Designing a nanobody against RNA 2',3'-cyclic phosphodiesterase

The target is RNA 2',3'-cyclic phosphodiesterase from Evansella.

Target sequence: MASSHFFIGISVPENVNSYLVELQEQLSLENYYKKITFAEDFHITLLFLGDWGKEGDRESLWSALADRLAEEKPFKLALDRTGIFGSKNKPRVFWAGISGEQALSQIQELTSSKAEEYSFHREKRPYRPHITLAKSYNTDEDFSEGTGTTLNNMEWLVEEVILYEVRPGKKPMYKPVSKIQFSG

Starting nanobody, numbered sequentially rather than by an antibody scheme: QVQLVESGGGSVQAGGSLRLSCAASGNDVDFDLYGWFRQAPGKEREGVAALTWYDDATYYADSVKGRFTVSLDNAKNTVYLQMNSLKPEDTALYYCAATDEEVTSGPLRPSKYYYWGQGTQVTVSA

This is the structural model for those sequences.
Amino acid sequence: MASSHFFIGISVPENVNSYLVELQEQLSLENYYKKITFAEDFHITLLFLGDWGKEGDRESLWSALADRLAEEKPFKLALDRTGIFGSKNKPRVFWAGISGEQALSQIQELTSSKAEEYSFHREKRPYRPHITLAKSYNTDEDFSEGTGTTLNNMEWLVEEVILYEVRPGKKPMYKPVSKIQFSG
Amino acid sequence: QVQLVESGGGSVQAGGSLRLSCAASGNDVDFDLYGWFRQAPGKEREGVAALTWYDDATYYADSVKGRFTVSLDNAKNTVYLQMNSLKPEDTALYYCAATDEEVTSGPLRPSKYYYWGQGTQVTVSA
Repeated sequence: MASSHFFIGISVPENVNSYLVELQEQLSLENYYKKITFAEDFHITLLFLGDWGKEGDRESLWSALADRLAEEKPFKLALDRTGIFGSKNKPRVFWAGISGEQALSQIQELTSSKAEEYSFHREKRPYRPHITLAKSYNTDEDFSEGTGTTLNNMEWLVEEVILYEVRPGKKPMYKPVSKIQFSG
Repeated sequence: QVQLVESGGGSVQAGGSLRLSCAASGNDVDFDLYGWFRQAPGKEREGVAALTWYDDATYYADSVKGRFTVSLDNAKNTVYLQMNSLKPEDTALYYCAATDEEVTSGPLRPSKYYYWGQGTQVTVSA
């Protein structure tokens, strides 16, 4: 593989991180899934860029985003409930859901709209914010424990967005390479 | 290491059908996104079809919509492209691609894909 891949996302604070690790353990997700999200890799994805554009194009997008997002205020998010993608019996992805998502959805739209000005192709699909806890279902046993569970009402303040580089095979797999602070 | 191996290419007359297969092997081959791409001589590689496995959504280029179908056999880690009503302009080298990221935007763009196969030739005679 000759090129690096990137995405724009939001990290979680240490207390949320610790709670999610405990949840992974309490639900014994490693008994059901091949891929358990590494603790330092918890995040909410805003936009997956891939190896899109030359390095200079990505730098120009990031600078334009910094200019546009500098006017935005920090906003609160909270854990909501667990959810799944895929079949009810053997869900492909198990995730923690997010409440307070209107501000998050607005930031995602701003990010996507700006990227489109820099030739990023986007599709008109609803944004579904989540934090992936595990994926790649890997057992004959059905999984229903923990699905749809209300999570502890943990709030945090989102003050920045992060440009991540994907590092396949590494732990942590996602390396923060730049940040944009909200003005607030 | 991840390998993607395409098969099922060949020559067919216009109006015919072919089914391409892409078998994934190696560690962690349970990908979130699979794609089919094609490249005709002198042209850029273009997206043909994609499947976001985590939510079972499919995507097609306008030029193939209604004629091509992408599907996944999860037990075999094999993605398929059923190509019906083939036309001479479908002649190209067809590539399978995959990535283990929850891509929600632009799944037909080559830049979203981490792993690539070597391609299988499809030739459609007038």

All structures and binding outcomes here are computed predictions, not measurements.

What does E102S, in the binder's CDR3 loop, do to the starting design, our first reference?

Prediction: The mutation is computed to be unfavorable and is dropped. The glutamate hydrogen-bonds to target H130 and T132, whereas serine only grazes target K135. Serine is probably too short to reach those polar partners.

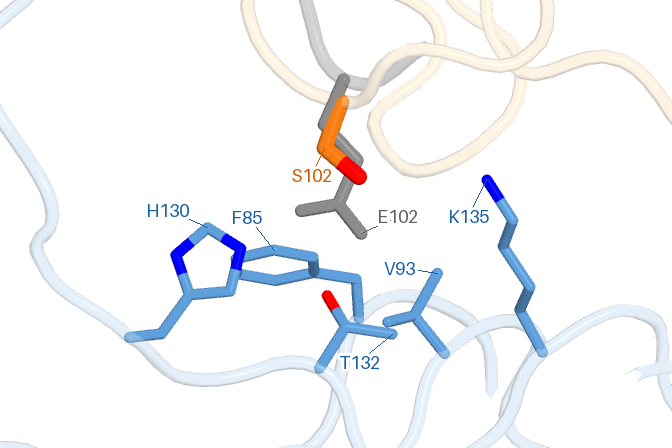
E102S with target H130, T132 and K135; the old side chain is gray, the new one orange and the target's residues blue. Each close-up shows one of several predicted models, with close polar atoms joined by dashes; the text counts only contacts that most of the models share.

How does K112M, further along CDR3, fare?

Prediction: This candidate is superior by the score and becomes the reference. Methionine keeps the lysine's contacts with target F48 and F120 and adds L49, although binder R109 loses contact with target H121. An uncharged, flexible side chain plausibly suits this hydrophobic patch better.

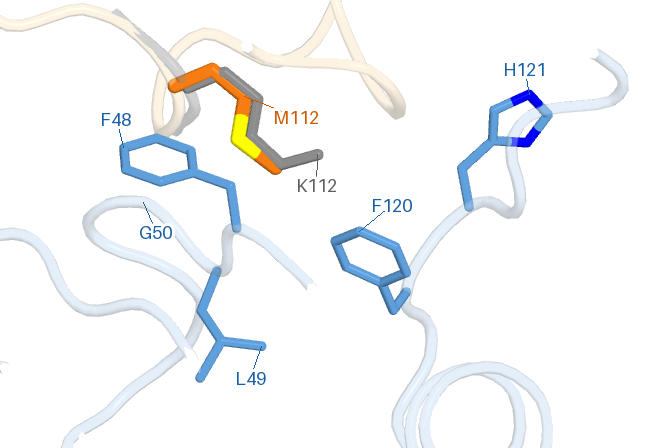
K112M beside target F48, L49 and F120.

What happens when D55Q in CDR2 is paired with S105I in CDR3?

Prediction: The pair is computed to be about neutral, and neither mutation is kept. Glutamine gives up the aspartate's salt bridges to target R125 and R128. Isoleucine retains target F120 and trades E123 for L47, H121 and R122. Gain and loss may cancel, but the effects are not separated.

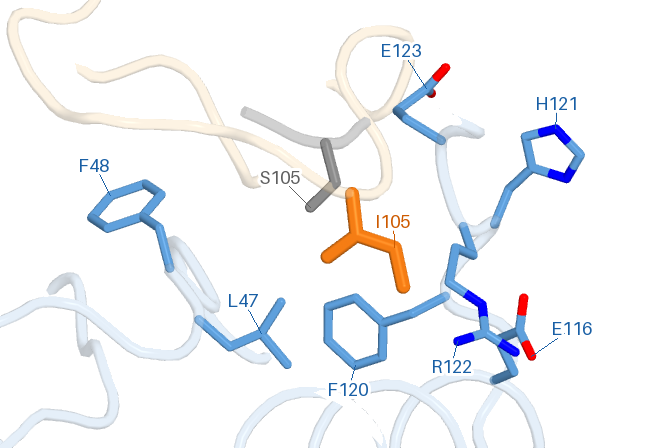
S105I among target L47, F120, H121 and R122.

What comes of adding an aromatic ring to CDR2 with A57F?

Prediction: The change is computed to be favorable and joins K112M in the reference. Alanine hardly reaches target R125, while phenylalanine lies against both K124 and R125, whose long side chains offer a ring some surface to rest on. Nearby, binder T52 gains contact with target R125, and the backbone of binder T58 hydrogen-bonds to target K124. These gains seem to outweigh losses elsewhere, including the backbone bond between binder Y54 and target G86.

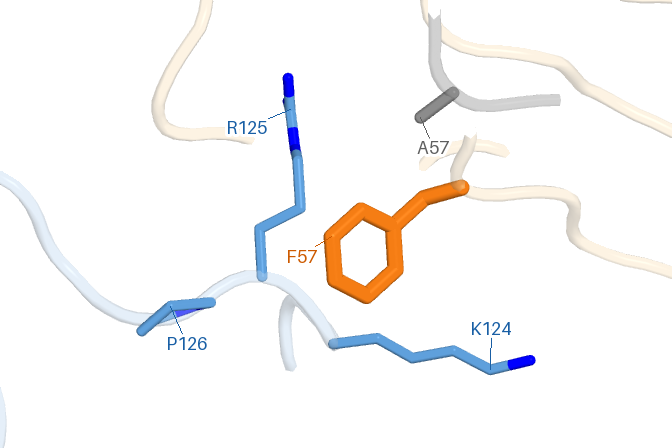
A57F with target K124, R125 and P126.

How does CDR3 respond to the negative charge of S105D?

Prediction: The candidate is roughly level by the score, so serine stays. In the current reference, S105 makes backbone-to-backbone hydrogen bonds with target F48 and H121. Aspartate loses these but remains against target L47 and F120, touches R122 and bonds to the backbone of E123, which may compensate.

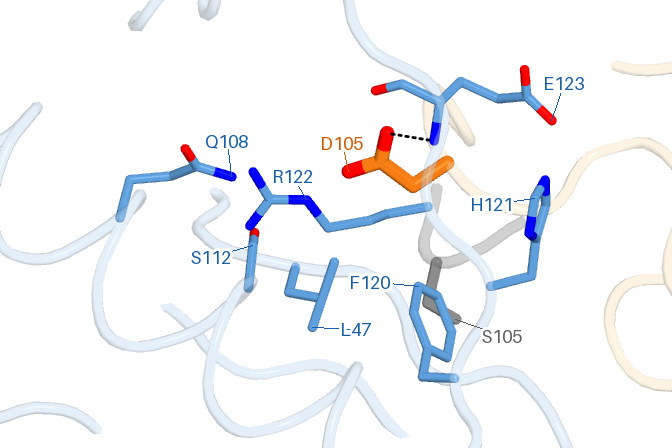
S105D with target L47, F120, R122 and E123.

What is the effect of shortening a CDR3 side chain with V103A?

Prediction: Alanine is inferior by the score and is set aside. Valine sits against target T45 and Y127 while its backbone pairs with that of target F48. Alanine merely touches F48, and binder S105 also loses its backbone pairing with that residue. The valine side chain may help hold the loop in register with the target strand.

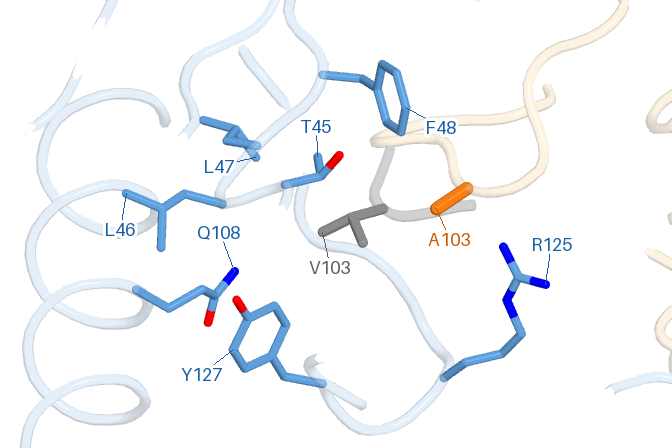
V103A near target T45, F48 and Y127.

What does D28F do in CDR1?

Prediction: It is computed to make little difference and is not adopted. Aspartate forms a salt bridge with target K34 and touches K35, while phenylalanine finds no lasting partner. Binder D30 gains a hydrogen bond to target S136, perhaps offsetting the loss.

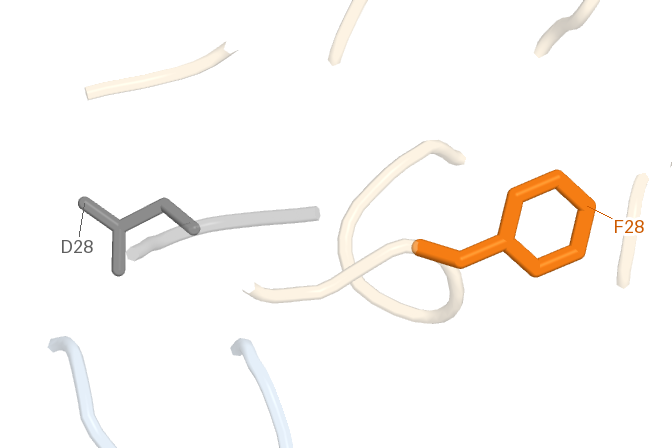
D28F, with the old binder laid onto the new pose and no target residue close enough to be drawn.

How does a larger side chain at binder position 103, V103F, compare?

Prediction: The mutation is computed to be unfavorable, and valine remains. The ring keeps target Y127 and reaches L47 and E123, but the T45 contact goes. Binder residues 103 and 105 both lose their backbone pairing with target F48, suggesting that the extra bulk displaces the loop.

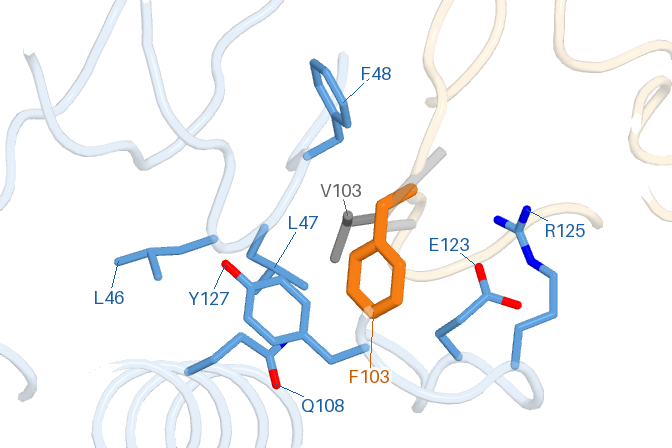
V103F with target L47, F48, E123 and Y127.

What about V103I, which adds a single carbon?

Prediction: Isoleucine is also inferior by the score and is discarded. It touches target F48 but lacks valine's backbone bond there and its contacts with target T45 and Y127. In CDR2, binder F57 and T58 let go of target K124. Since smaller and larger residues both fall short, fit appears to matter more here than hydrophobicity alone.

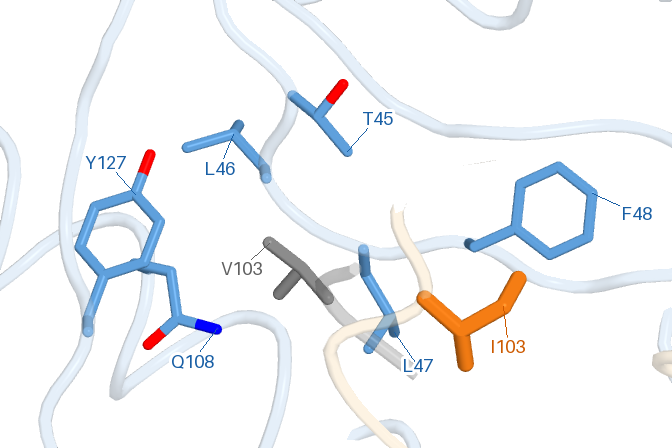
V103I beside target T45, F48 and Y127.

What follows from D30F in CDR1?

Prediction: This candidate is computed to be unfavorable, leaving the reference unchanged. Aspartate holds target R92 through a salt bridge and a backbone hydrogen bond. Phenylalanine instead rests on target S136, with its backbone bonded to target K35, and CDR2 loses contacts with target K124 and R125. A polar partner for R92 seems preferable.

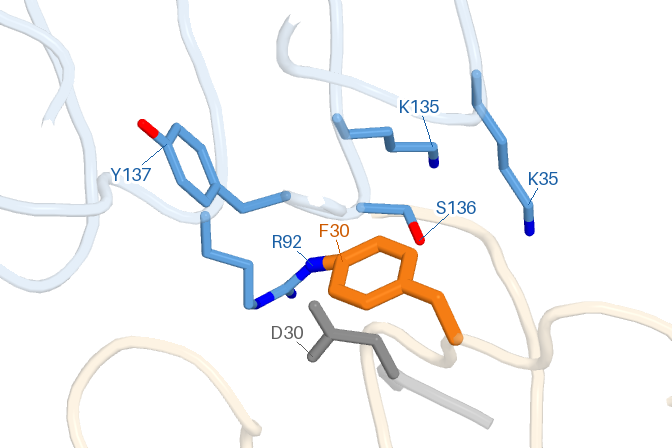
D30F with target K35, R92 and S136.

How does S105T, an added methyl group in CDR3, turn out?

Prediction: By the score it is inferior, and it is not kept. Threonine still touches target L47 and hydrogen-bonds to the F48 backbone, but loses the F120 contact and the backbone-to-backbone bonds with F48 and H121. Aspartate loses those bonds too at little cost, so the difference may be that threonine finds no new partners.

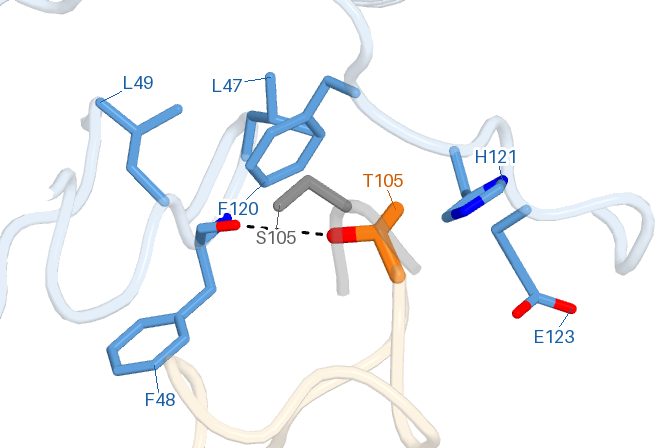
S105T among target L47, F48, F120 and H121.

What happens with two glycines in CDR3, T104G and S111G?

Prediction: Together they are computed to be unfavorable, and both are dropped. Binder residue 104 loses its hydrogen bond to target E123. Residue 111 keeps its backbone bond with target D51 but loses E55, and binder V103 no longer pairs with target F48. Missing side chains and a floppier loop could both contribute, and neither mutation can be blamed alone.

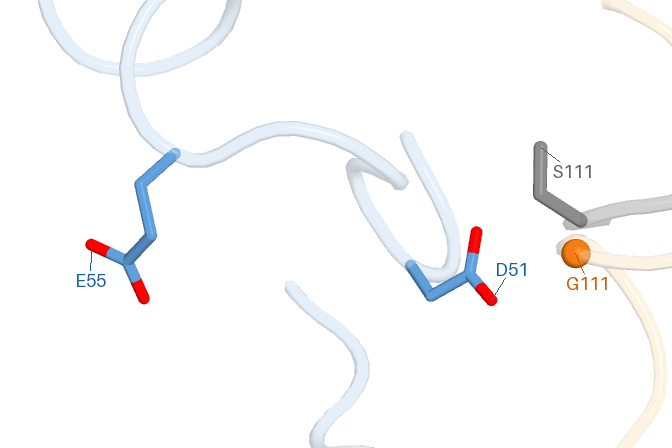
S111G with target D51 and E55.

How do V103E and M112I, both in CDR3, perform together?

Prediction: The reference stands, as this pair is inferior by the score. Glutamate touches target T45 and H130 but loses Y127 and the backbone bond to F48. Isoleucine contacts target F48, as methionine does in the reference. The other valine replacements make V103E the likelier cause, though it is not tested alone.

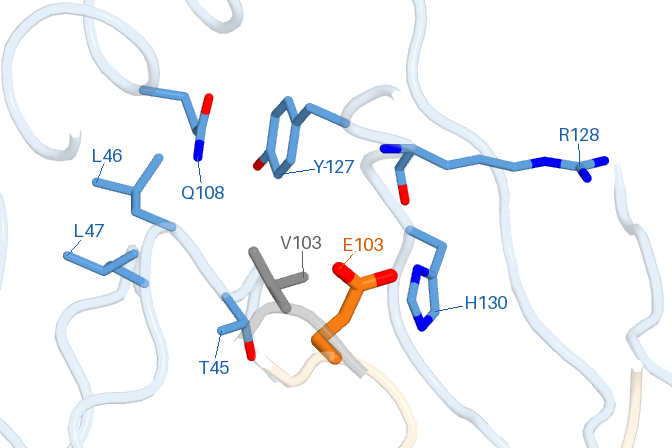
V103E near target T45, Y127 and H130.

What results from N27K in CDR1 with F57L in CDR2?

Prediction: The combination is computed to be unfavorable and is not carried forward. Asparagine only brushes target K34, and lysine makes no stable contact. Leucine keeps target R125 but loses K124, as does the backbone of binder T58. Either the missing ring or a positive charge near the target's lysines could be responsible.

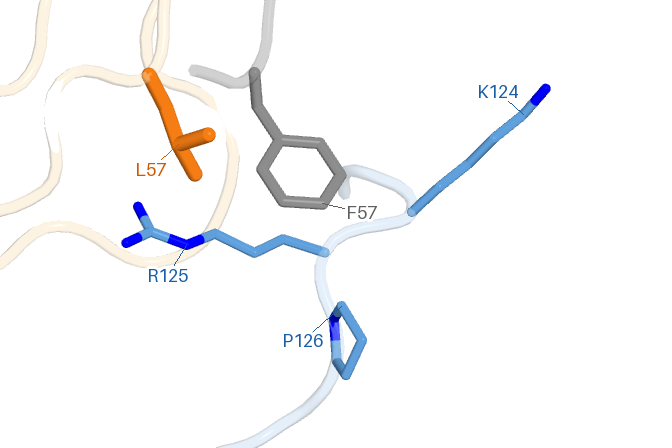
F57L with target K124, R125 and P126.

What do D30S in CDR1 and W53G in CDR2 do together?

Prediction: The candidate is superior by the score and becomes the reference. Serine keeps the backbone hydrogen bond to target R92 and replaces the salt bridge with a hydrogen bond. Binder residue 53 only skims target R92, whether it is tryptophan or glycine. These contacts do not explain the gain, and neither mutation can take sole credit.

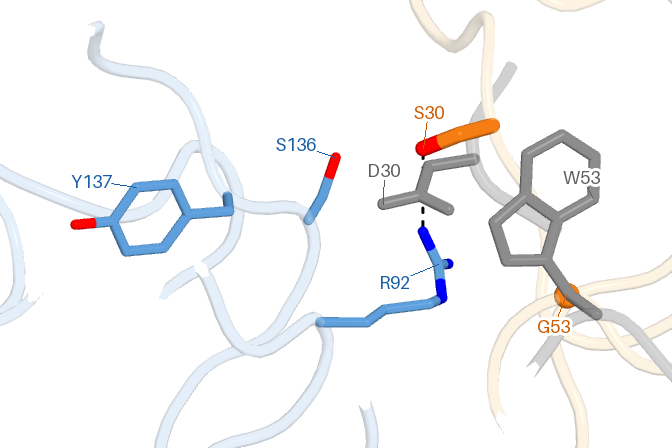
D30S and W53G with target R92, S136 and Y137.

The best design overall carries D30S, W53G, A57F and K112M. It is far superior to the start by the score, and its interface is predicted with confidence.

Final sequence: QVQLVESGGGSVQAGGSLRLSCAASGNDVSFDLYGWFRQAPGKEREGVAALTGYDDFTYYADSVKGRFTVSLDNAKNTVYLQMNSLKPEDTALYYCAATDEEVTSGPLRPSMYYYWGQGTQVTVSA

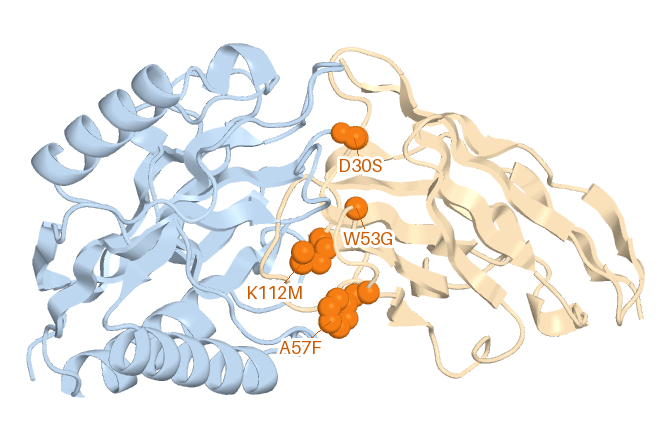
The whole final complex, with the target pale blue, the binder pale orange and side chains that differ from the start as orange spheres.

For this target, the predictions favor a CDR3 whose backbone pairs with target F48, H121 and D51. Valine is preferred at binder position 103, against target T45 and Y127, over the smaller and larger residues tried. Binder position 102 favors glutamate, which reaches target H130 and K135, and position 112 favors methionine over lysine beside target F48. Serine suits binder position 105, where aspartate is tolerated but threonine is best avoided. So is replacing both T104 and S111 with glycine, since these binder residues hydrogen-bond to target E123 and E55.

Outside CDR3, the predictions favor an aromatic ring at binder position 57, against target R125, and a small polar residue rather than phenylalanine at position 30, facing target R92. The binder's tryptophan at 53 is dispensable, at least alongside D30S, and position 28 tolerates losing its charge. Acidic binder residues across the loops, including D32, D55 and D100, complete the modelled interface by forming salt bridges with the target's lysines and arginines.